Review of antibody Fv variants against Gleimia UPF0102 protein HMPREF0044_1177

The target was the UPF0102 protein HMPREF0044_1177 from Gleimia: MSSNKQRVGKLGEDLAAEYLESLGWKILERNVTYKGAEIDIIALEDDVVVFVEVRTRTTDDWGSALESLTPKKLASLRSGVVRWLLNQDEYCKARIDMVTVKLNHGKATLTLYRSIG

The starting Fv, numbered sequentially along each chain, was: VH: QVQLQQPGAELVKPGTSMKLSCKASGYDITSYAMHWVKQRPGQGLEWIGMIYEEFGFVKYNENFKSKATLTVDKSSSTAYMQFSSLTSEDSAVYYCVRDEQGEPGGPGVKSYWGQGTTLTVSS VL: DIVLTQSPASLAVSLGQRATISCRASESLEEDGKSHLHWYQQKPGQPPKLLIFRASRLASGIPVRFSGSGSRTDFTLTINPVEADDVATYYCHQTVEAPFTFGSGTKLEIK

Backbone model:
Amino acid sequence: MSSNKQRVGKLGEDLAAEYLESLGWKILERNVTYKGAEIDIIALEDDVVVFVEVRTRTTDDWGSALESLTPKKLASLRSGVVRWLLNQDEYCKARIDMVTVKLNHGKATLTLYRSIG
Amino acid sequence: QVQLQQPGAELVKPGTSMKLSCKASGYDITSYAMHWVKQRPGQGLEWIGMIYEEFGFVKYNENFKSKATLTVDKSSSTAYMQFSSLTSEDSAVYYCVRDEQGEPGGPGVKSYWGQGTTLTVSS
Amino acid sequence: DIVLTQSPASLAVSLGQRATISCRASESLEEDGKSHLHWYQQKPGQPPKLLIFRASRLASGIPVRFSGSGSRTDFTLTINPVEADDVATYYCHQTVEAPFTFGSGTKLEIK
Repeated sequence: MSSNKQRVGKLGEDLAAEYLESLGWKILERNVTYKGAEIDIIALEDDVVVFVEVRTRTTDDWGSALESLTPKKLASLRSGVVRWLLNQDEYCKARIDMVTVKLNHGKATLTLYRSIG
Repeated sequence: QVQLQQPGAELVKPGTSMKLSCKASGYDITSYAMHWVKQRPGQGLEWIGMIYEEFGFVKYNENFKSKATLTVDKSSSTAYMQFSSLTSEDSAVYYCVRDEQGEPGGPGVKSYWGQGTTLTVSS
Repeated sequence: DIVLTQSPASLAVSLGQRATISCRASESLEEDGKSHLHWYQQKPGQPPKLLIFRASRLASGIPVRFSGSGSRTDFTLTINPVEADDVATYYCHQTVEAPFTFGSGTKLEIK
């Protein structure tokens, strides 16, 4: 049986992508996986490549999504970001952001935290 | 024009700690990854590690984790590789290398290597 | 660690002829739809100079007589025609997985 966390995470990521598009950002890639690293969303805001970590919470796990971004997780994310950047033909201006998605009784609240890493 | 300036030679005694410098000009040193490469006389090239200061990212070849520490000082536009406890096995030429990405709208891909520092560790 | 095996270790070629240098990787060098294998030239007393980026892309300022081909684990550097200025050691280099390793080198001489 697929875990409820997998379904919630997928929904959260889809909502995050829609939210970023509503801000005028272009989604470049999603779910990019390297050995030891995973990037949820890669988007373009104007001329800046933005690597977006998506954290989804429900009422059952109301704890802060910010608290779940551990130094180890951030280091893993940075590793993937650097690998993606080094794979590009040209220098890209870039940053790392986070979108938190809080799911509560059929309502989704999305918050963008810019430049977290 | 991008340039990486390294001292030509350093002579040191075994057991010392020291810092090799690499001064970058013509670009923002924090915006590109900087690599360090070792070459012993008559031998090939060995990647030591890299630092991408903008993202607080450092990665080392496991063979060098206990030997070298990579840093960048943005205010002086200088990358450093600090050695701990030098031995004769550390005698080599050391290069700093900017990652091989092109400038937006520029002439294409080019690599930038320092001229290398010849480190001699003699007893 | 990814091992890059170059062949031959040395090569003697007449002026005007073709030189072919092989690099074989112990693992695939493909990532994000790109081959992360590069070719460098090094002359005595000088740092390495990039010739070919990502298997086949000619670096800025490099003559078209240098070319690269291959994918995954098998790569080739071709110099055609060979000129006197090409006397050097040639290295392949991978940047798909740290540590970013180099081949052992191929020394090119004019016979």

Binding was never measured, and every structure and outcome described here came from a computational prediction.

The first variant carried VH M50W in CDR-H2, where Met50 rested against target Leu86. Placed in the starting design, the mutation shifted predicted binding sharply for the worse. No reliable pose emerged, so the contacts of Trp50 could not be read. A rigid indole was probably too bulky for a space that a slim, flexible methionine could share with the leucine. The starting Fv remained the working design.

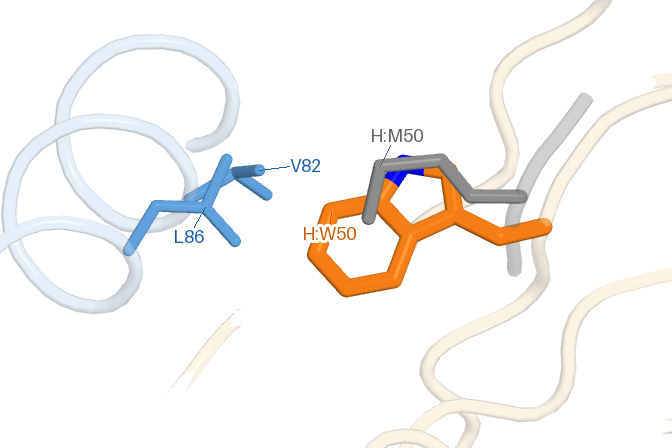
VH M50W beside target Val82 and Leu86, with the old side chain in gray, the new one in orange and target residues in blue. Only one of the repeated predictions is pictured each time, with dashes for its possible hydrogen bonds; the text goes by what most predictions agree on, which may be fewer bonds.

VH G56R added a side chain to CDR-H2 where Gly56 had only grazed Arg78, in a target helix. Carrying it, the Fv was predicted to bind better than the working design. VH Arg56 lay against target Arg78, bringing like charges close, while VL Glu31 and Asp32 lost their packing with target Arg83 and Tyr34, respectively. Arginines can stack their flat guanidinium groups, and the added contact may have outweighed the repulsion. G56R was carried forward.

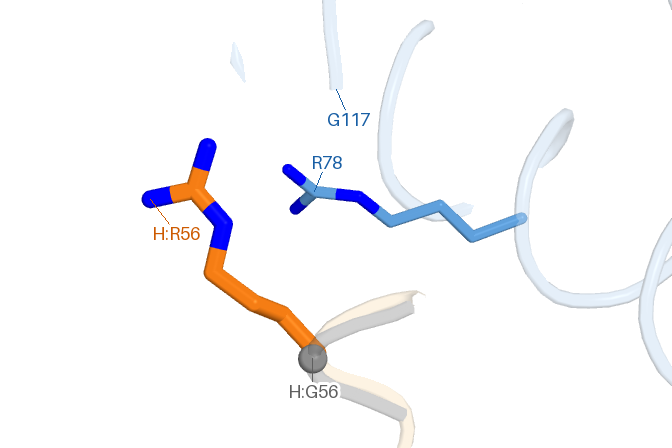
VH G56R with target Arg78 and Gly117.

The next mutation was VH G102S in CDR-H3. Gly102 formed backbone-to-backbone hydrogen bonds with Asp89 and Tyr91 in a target loop. In this variant, modelled recognition of the target was about equal to that of the working design. Ser102 kept those bonds and added contact with target Glu90, and the packing lost by VL Glu31 and Asp32 returned. The position seemed to work mainly through its backbone, which a small side chain left undisturbed. The working design kept glycine.

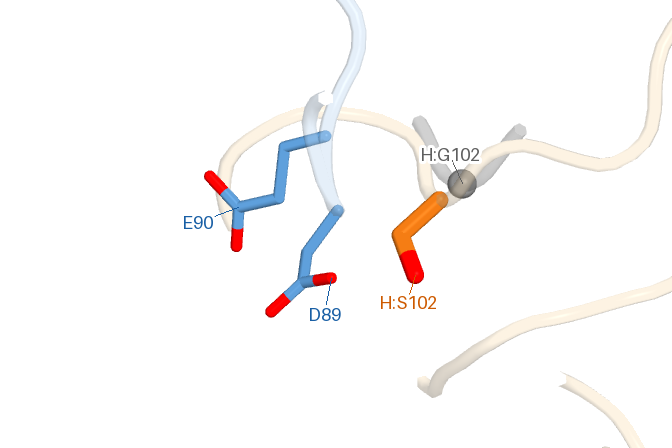
VH G102S with target Asp89 and Glu90.

VH Y52F and VH F57Y were made together, removing a hydroxyl from one CDR-H2 ring and adding one to another. Tyr52 had leaned on target Val82 and Leu85, and Phe57 on target Ser79 and Val82. The pair left the Fv about as sticky toward the target as before in the prediction. Each new ring touched the same residues as its predecessor, suggesting that coverage of the helix mattered more than the hydroxyls. Neither mutation was kept.

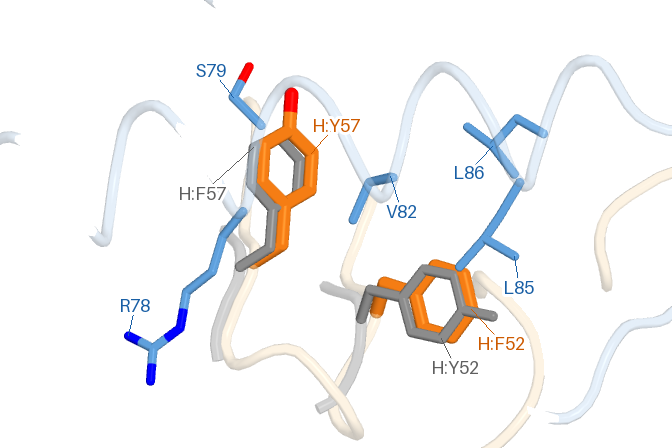
VH Y52F and F57Y with target Arg78, Ser79, Val82, Leu85 and Leu86.

Another CDR-H2 variant combined VH Y52G with VH R56K, changing the tyrosine on target Val82 and Leu85 and the arginine alongside target Arg78. Its computed affinity appeared far lower than that of the working design. The complex could not be placed with confidence. Stripping a large side chain from the hydrophobic face of the helix was a plausible cause, and glycine may also have loosened the CDR, but the lysine's share could not be separated. Both mutations were dropped.

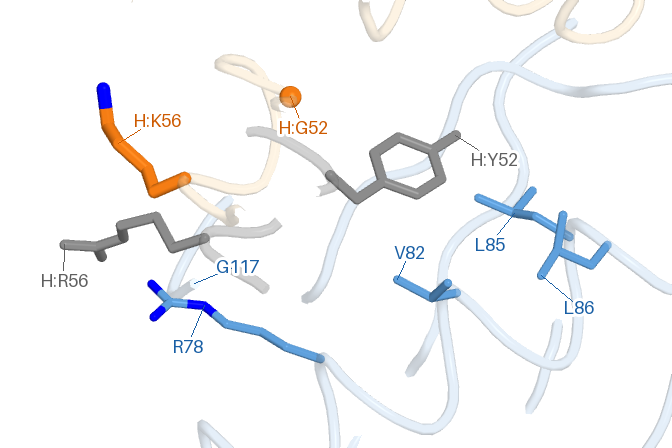
VH Y52G and R56K with target Arg78, Val82, Leu85, Leu86 and Gly117.

VL H36V changed a CDR-L1 histidine that sat against target Asn87. The prediction was for greatly weakened binding relative to the working design. Val36 hardly reached Asn87, and VL Glu31 lost its hydrogen bond to the same residue. Farther away, VH Tyr52 lost contact with target Leu85, and VH Phe55 lost its backbone hydrogen bond to target Arg78. The histidine may therefore have helped seat the whole Fv in a way that a short, branched valine could not. His36 stayed.

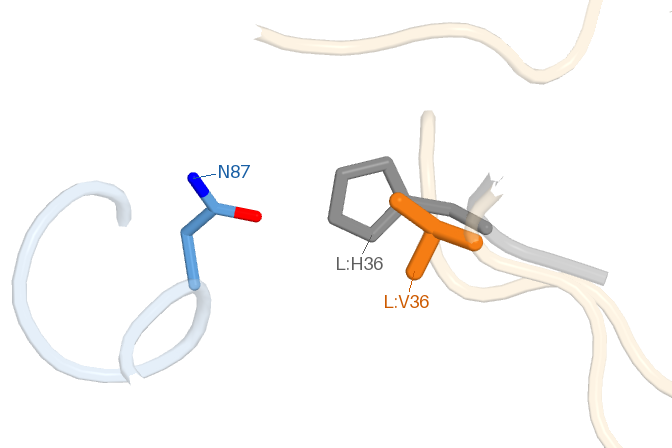
VL H36V with target Asn87.

In CDR-L2, VL R54H replaced an arginine that hydrogen-bonded to the backbone of target Leu86 and Asn87, lay against Asn87 and formed a salt bridge with target Asp89. Introduced into the working design, it caused a large unfavorable shift in predicted binding. His54 offered only a hydrogen bond to Asp89. Shorter and mostly uncharged, histidine probably could not engage both the end of the helix and the nearby carboxylate as arginine had. Arg54 was retained.

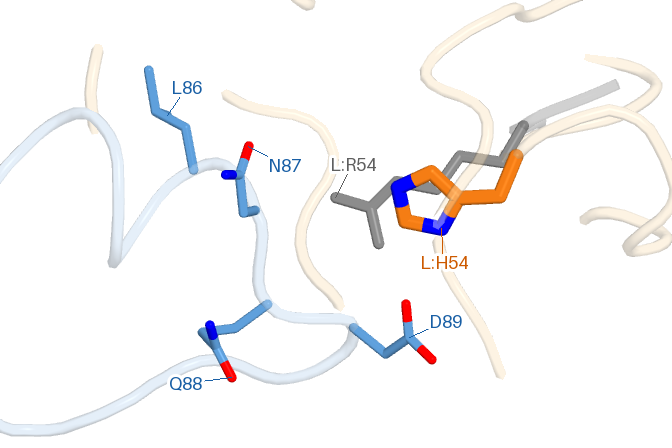
VL R54H with target Leu86, Asn87, Gln88 and Asp89.

VL F100L altered a CDR-L3 phenylalanine that just brushed target Arg83. With this mutation, the Fv was expected to bind much like the working design. Leu100 made no consistent target contact, while VL Glu31 and Asp32 regained their packing on target Arg83 and Tyr34. The ring apparently contributed little directly to the interface. The mutation was not adopted.

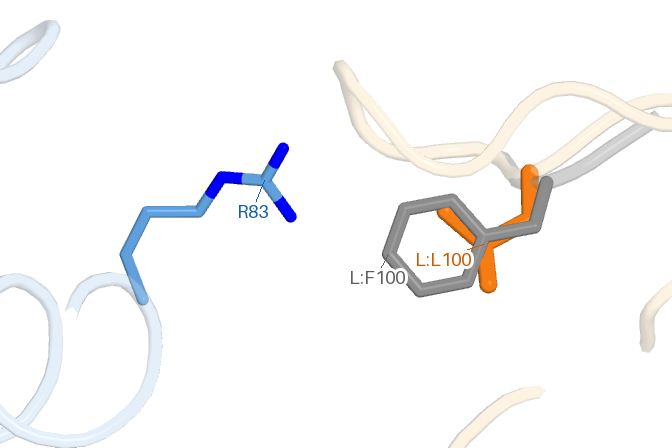
VL F100L with target Arg83.

The next variant paired VH Y52R with VL T95L. VH Tyr52 covered target Val82 and Leu85, whereas VL Thr95, in CDR-L3, made only glancing contact with target Arg83. Predicted recognition was on a par with that of the working design. Arg52 held on to Val82 but not Leu85, Leu95 made a backbone hydrogen bond to Arg83, and VL Asp32 again packed against target Tyr34. Arginine's long aliphatic stem may have partly replaced the ring, although a loss in VH could also have been offset by a gain in VL. Neither mutation went forward.

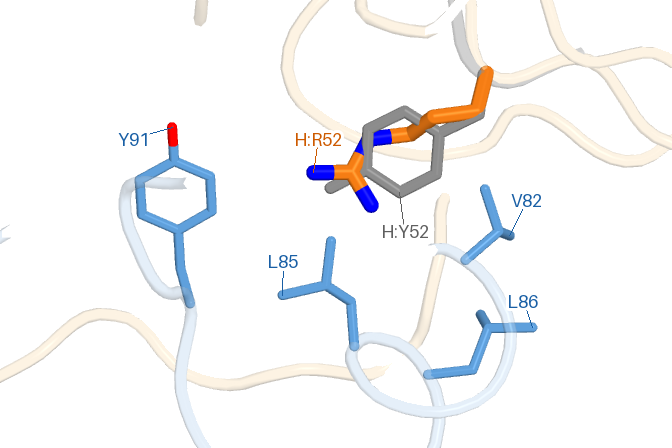
VH Y52R with target Val82, Leu85, Leu86 and Tyr91.

VH E103K reversed the charge of a CDR-H3 glutamate that scarcely touched target Glu90. The modelled Fv came out neither appreciably more nor less sticky. Lys103 remained just as marginal and formed no salt bridge. Opposite charges likely gained little here because the side chains never closely engaged. The working design kept Glu103.

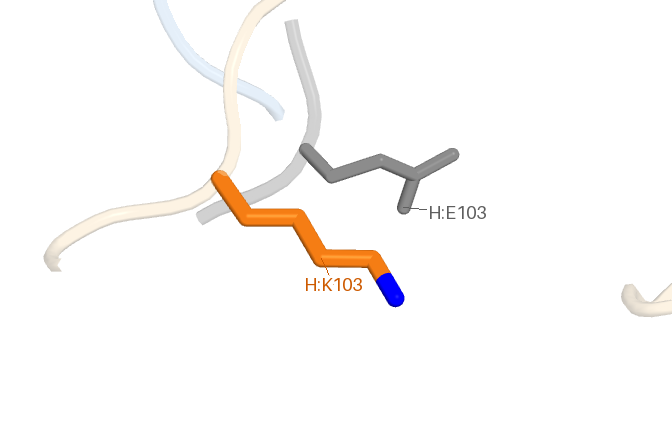
VH E103K, with no target residue near enough to be drawn.

VL F53L changed a framework residue beside VL Arg54, where the phenylalanine made only faint contact with target Asp89. The variant's predicted affinity was higher than that of the working design. Leu53 touched Asp89 just as faintly, and VL Glu31 and Asp32 recovered their packing on target Arg83 and Tyr34. The same recovery had brought no benefit with VH G102S or VL F100L, so the contacts did not explain the gain. F53L joined G56R in the working design.

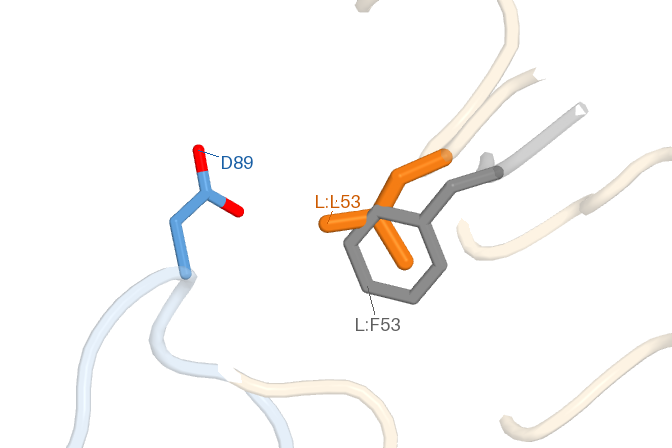
VL F53L with target Asp89.

VL R57P replaced the other CDR-L2 arginine that formed a salt bridge with target Asp89. Binding was computed to be much weaker than for the working design. Pro57 had no lasting contact with the target, and VL Asp32 lost its packing against target Tyr34. Losing the charge pair was a likely cause, and proline's constrained backbone may also have distorted the loop. Arg57 stayed.

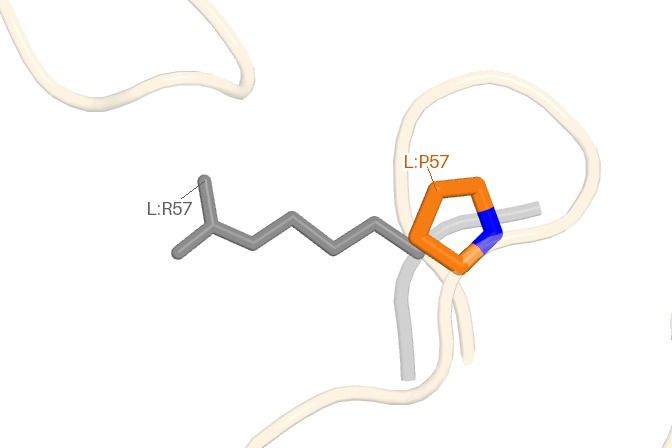
VL R57P, with the earlier binder laid onto the new pose and no target residue near enough to be drawn.

VH G102D was then combined with VL L53F, which restored the original framework residue. VH Gly102 had paired with the backbone of target Asp89 and Tyr91, and VL Leu53 had grazed Asp89. Together the mutations moved predicted binding far in the unfavorable direction, and no dependable pose was found. Since Phe53 had allowed a defined complex earlier, suspicion fell on placing a carboxylate near target Asp89 and Glu90, though G102D was not tested alone. Both were discarded.

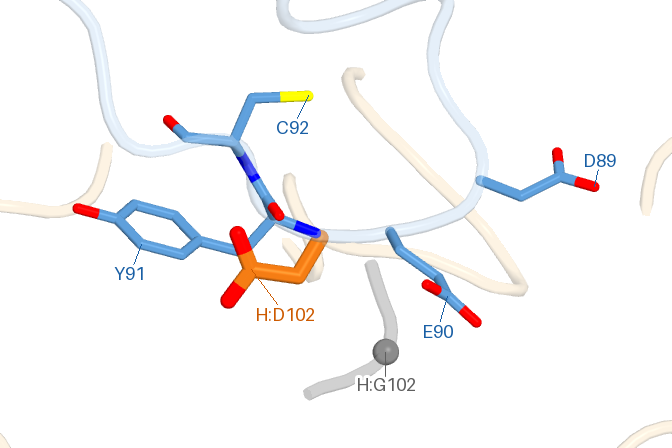
VH G102D laid onto the earlier design's pose, with target Asp89, Glu90, Tyr91 and Cys92.

Within CDR-H3, VH D99Q was combined with VH G102S. Asp99 had rested against target Leu86, and Gly102 had made its backbone bonds to target Asp89 and Tyr91. Carrying both mutations, the Fv was predicted to bind better than the working design. Gln99 stayed on Leu86, and Ser102 preserved the backbone pairing while adding a hydrogen bond to the Asp89 backbone. VL Lys34 lost its salt bridge with that aspartate. A neutral amide may have suited the leucine better than a charge did. G102S alone had made little difference in an earlier background, so the gain could have come from D99Q or from the combination. Both were carried forward.

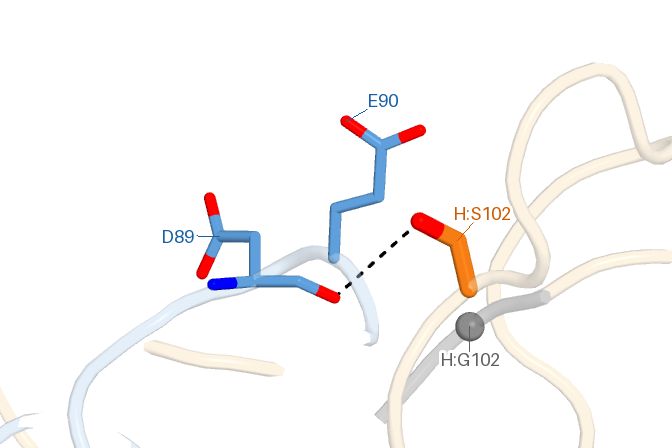
VH G102S with target Asp89 and Glu90.

VL E31G and VL D32N changed neighboring acidic residues in CDR-L1. Glu31 formed a salt bridge with target Arg83, Asp32 hydrogen-bonded to target Tyr34, and both lay against Tyr34 and hydrogen-bonded to target Asn87. Modelled recognition in this variant was poorer than in the working design. Gly31 made no stable contact, and Asn32 kept only the hydrogen bond to Tyr34. The loss of polar links to Arg83 and Asn87 probably accounted for the decline, but it could not be divided between the mutations. Neither was kept.

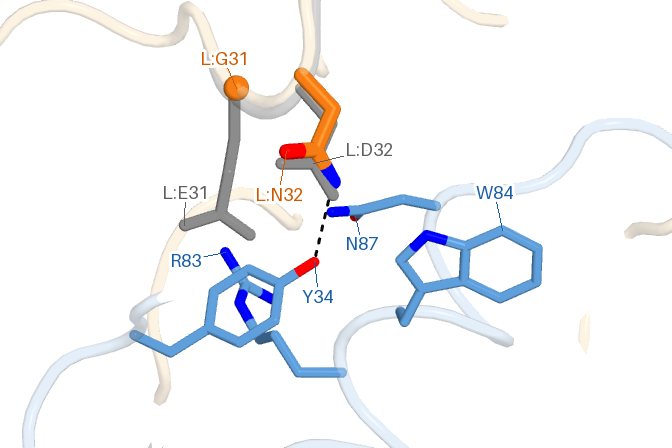
VL E31G and D32N with target Tyr34, Arg83, Trp84 and Asn87.

The best design overall carried VH G56R, D99Q and G102S together with VL F53L. It was predicted to bind far better than the starting Fv, with a confidently modelled interface. Its sequence was: VH: QVQLQQPGAELVKPGTSMKLSCKASGYDITSYAMHWVKQRPGQGLEWIGMIYEEFRFVKYNENFKSKATLTVDKSSSTAYMQFSSLTSEDSAVYYCVRQEQSEPGGPGVKSYWGQGTTLTVSS VL: DIVLTQSPASLAVSLGQRATISCRASESLEEDGKSHLHWYQQKPGQPPKLLILRASRLASGIPVRFSGSGSRTDFTLTINPVEADDVATYYCHQTVEAPFTFGSGTKLEIK

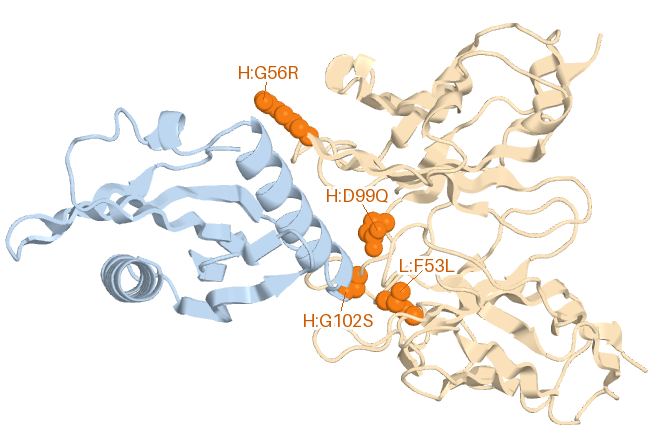
The whole final complex, with the target in pale blue, the binder in pale orange and side chains that differ from the start as orange spheres.

On the target helix, the predictions favored hydrophobic cover of Val81, Val82, Leu85 and Leu86. That meant a flexible methionine at VH 50, a large side chain at VH 52 and an aromatic ring at VH 57. VH Phe55, which was never varied, also reached target Ala94 and Ile96. Arginine was preferred to glycine at VH 56 despite the nearby target Arg78. In CDR-H3, the favored pairing was neutral Gln99 on target Leu86 with small Ser102 bonded to the backbone of target Asp89 and Tyr91.

From VL, the predictions favored polar partners: Glu31 and Asp32 around target Tyr34, Arg83 and Asn87, His36 against target Asn87, and the long, positive Arg54 and Arg57 at target Asp89. Leucine was preferred at VL 53 for no evident reason. They argued against tryptophan at VH 50, valine at VL 36 and giving up either CDR-L2 arginine. From paired mutations only, they also cautioned against glycine at VH 52, an acid at VH 102 and removal of the CDR-L1 acids at VL 31 and 32.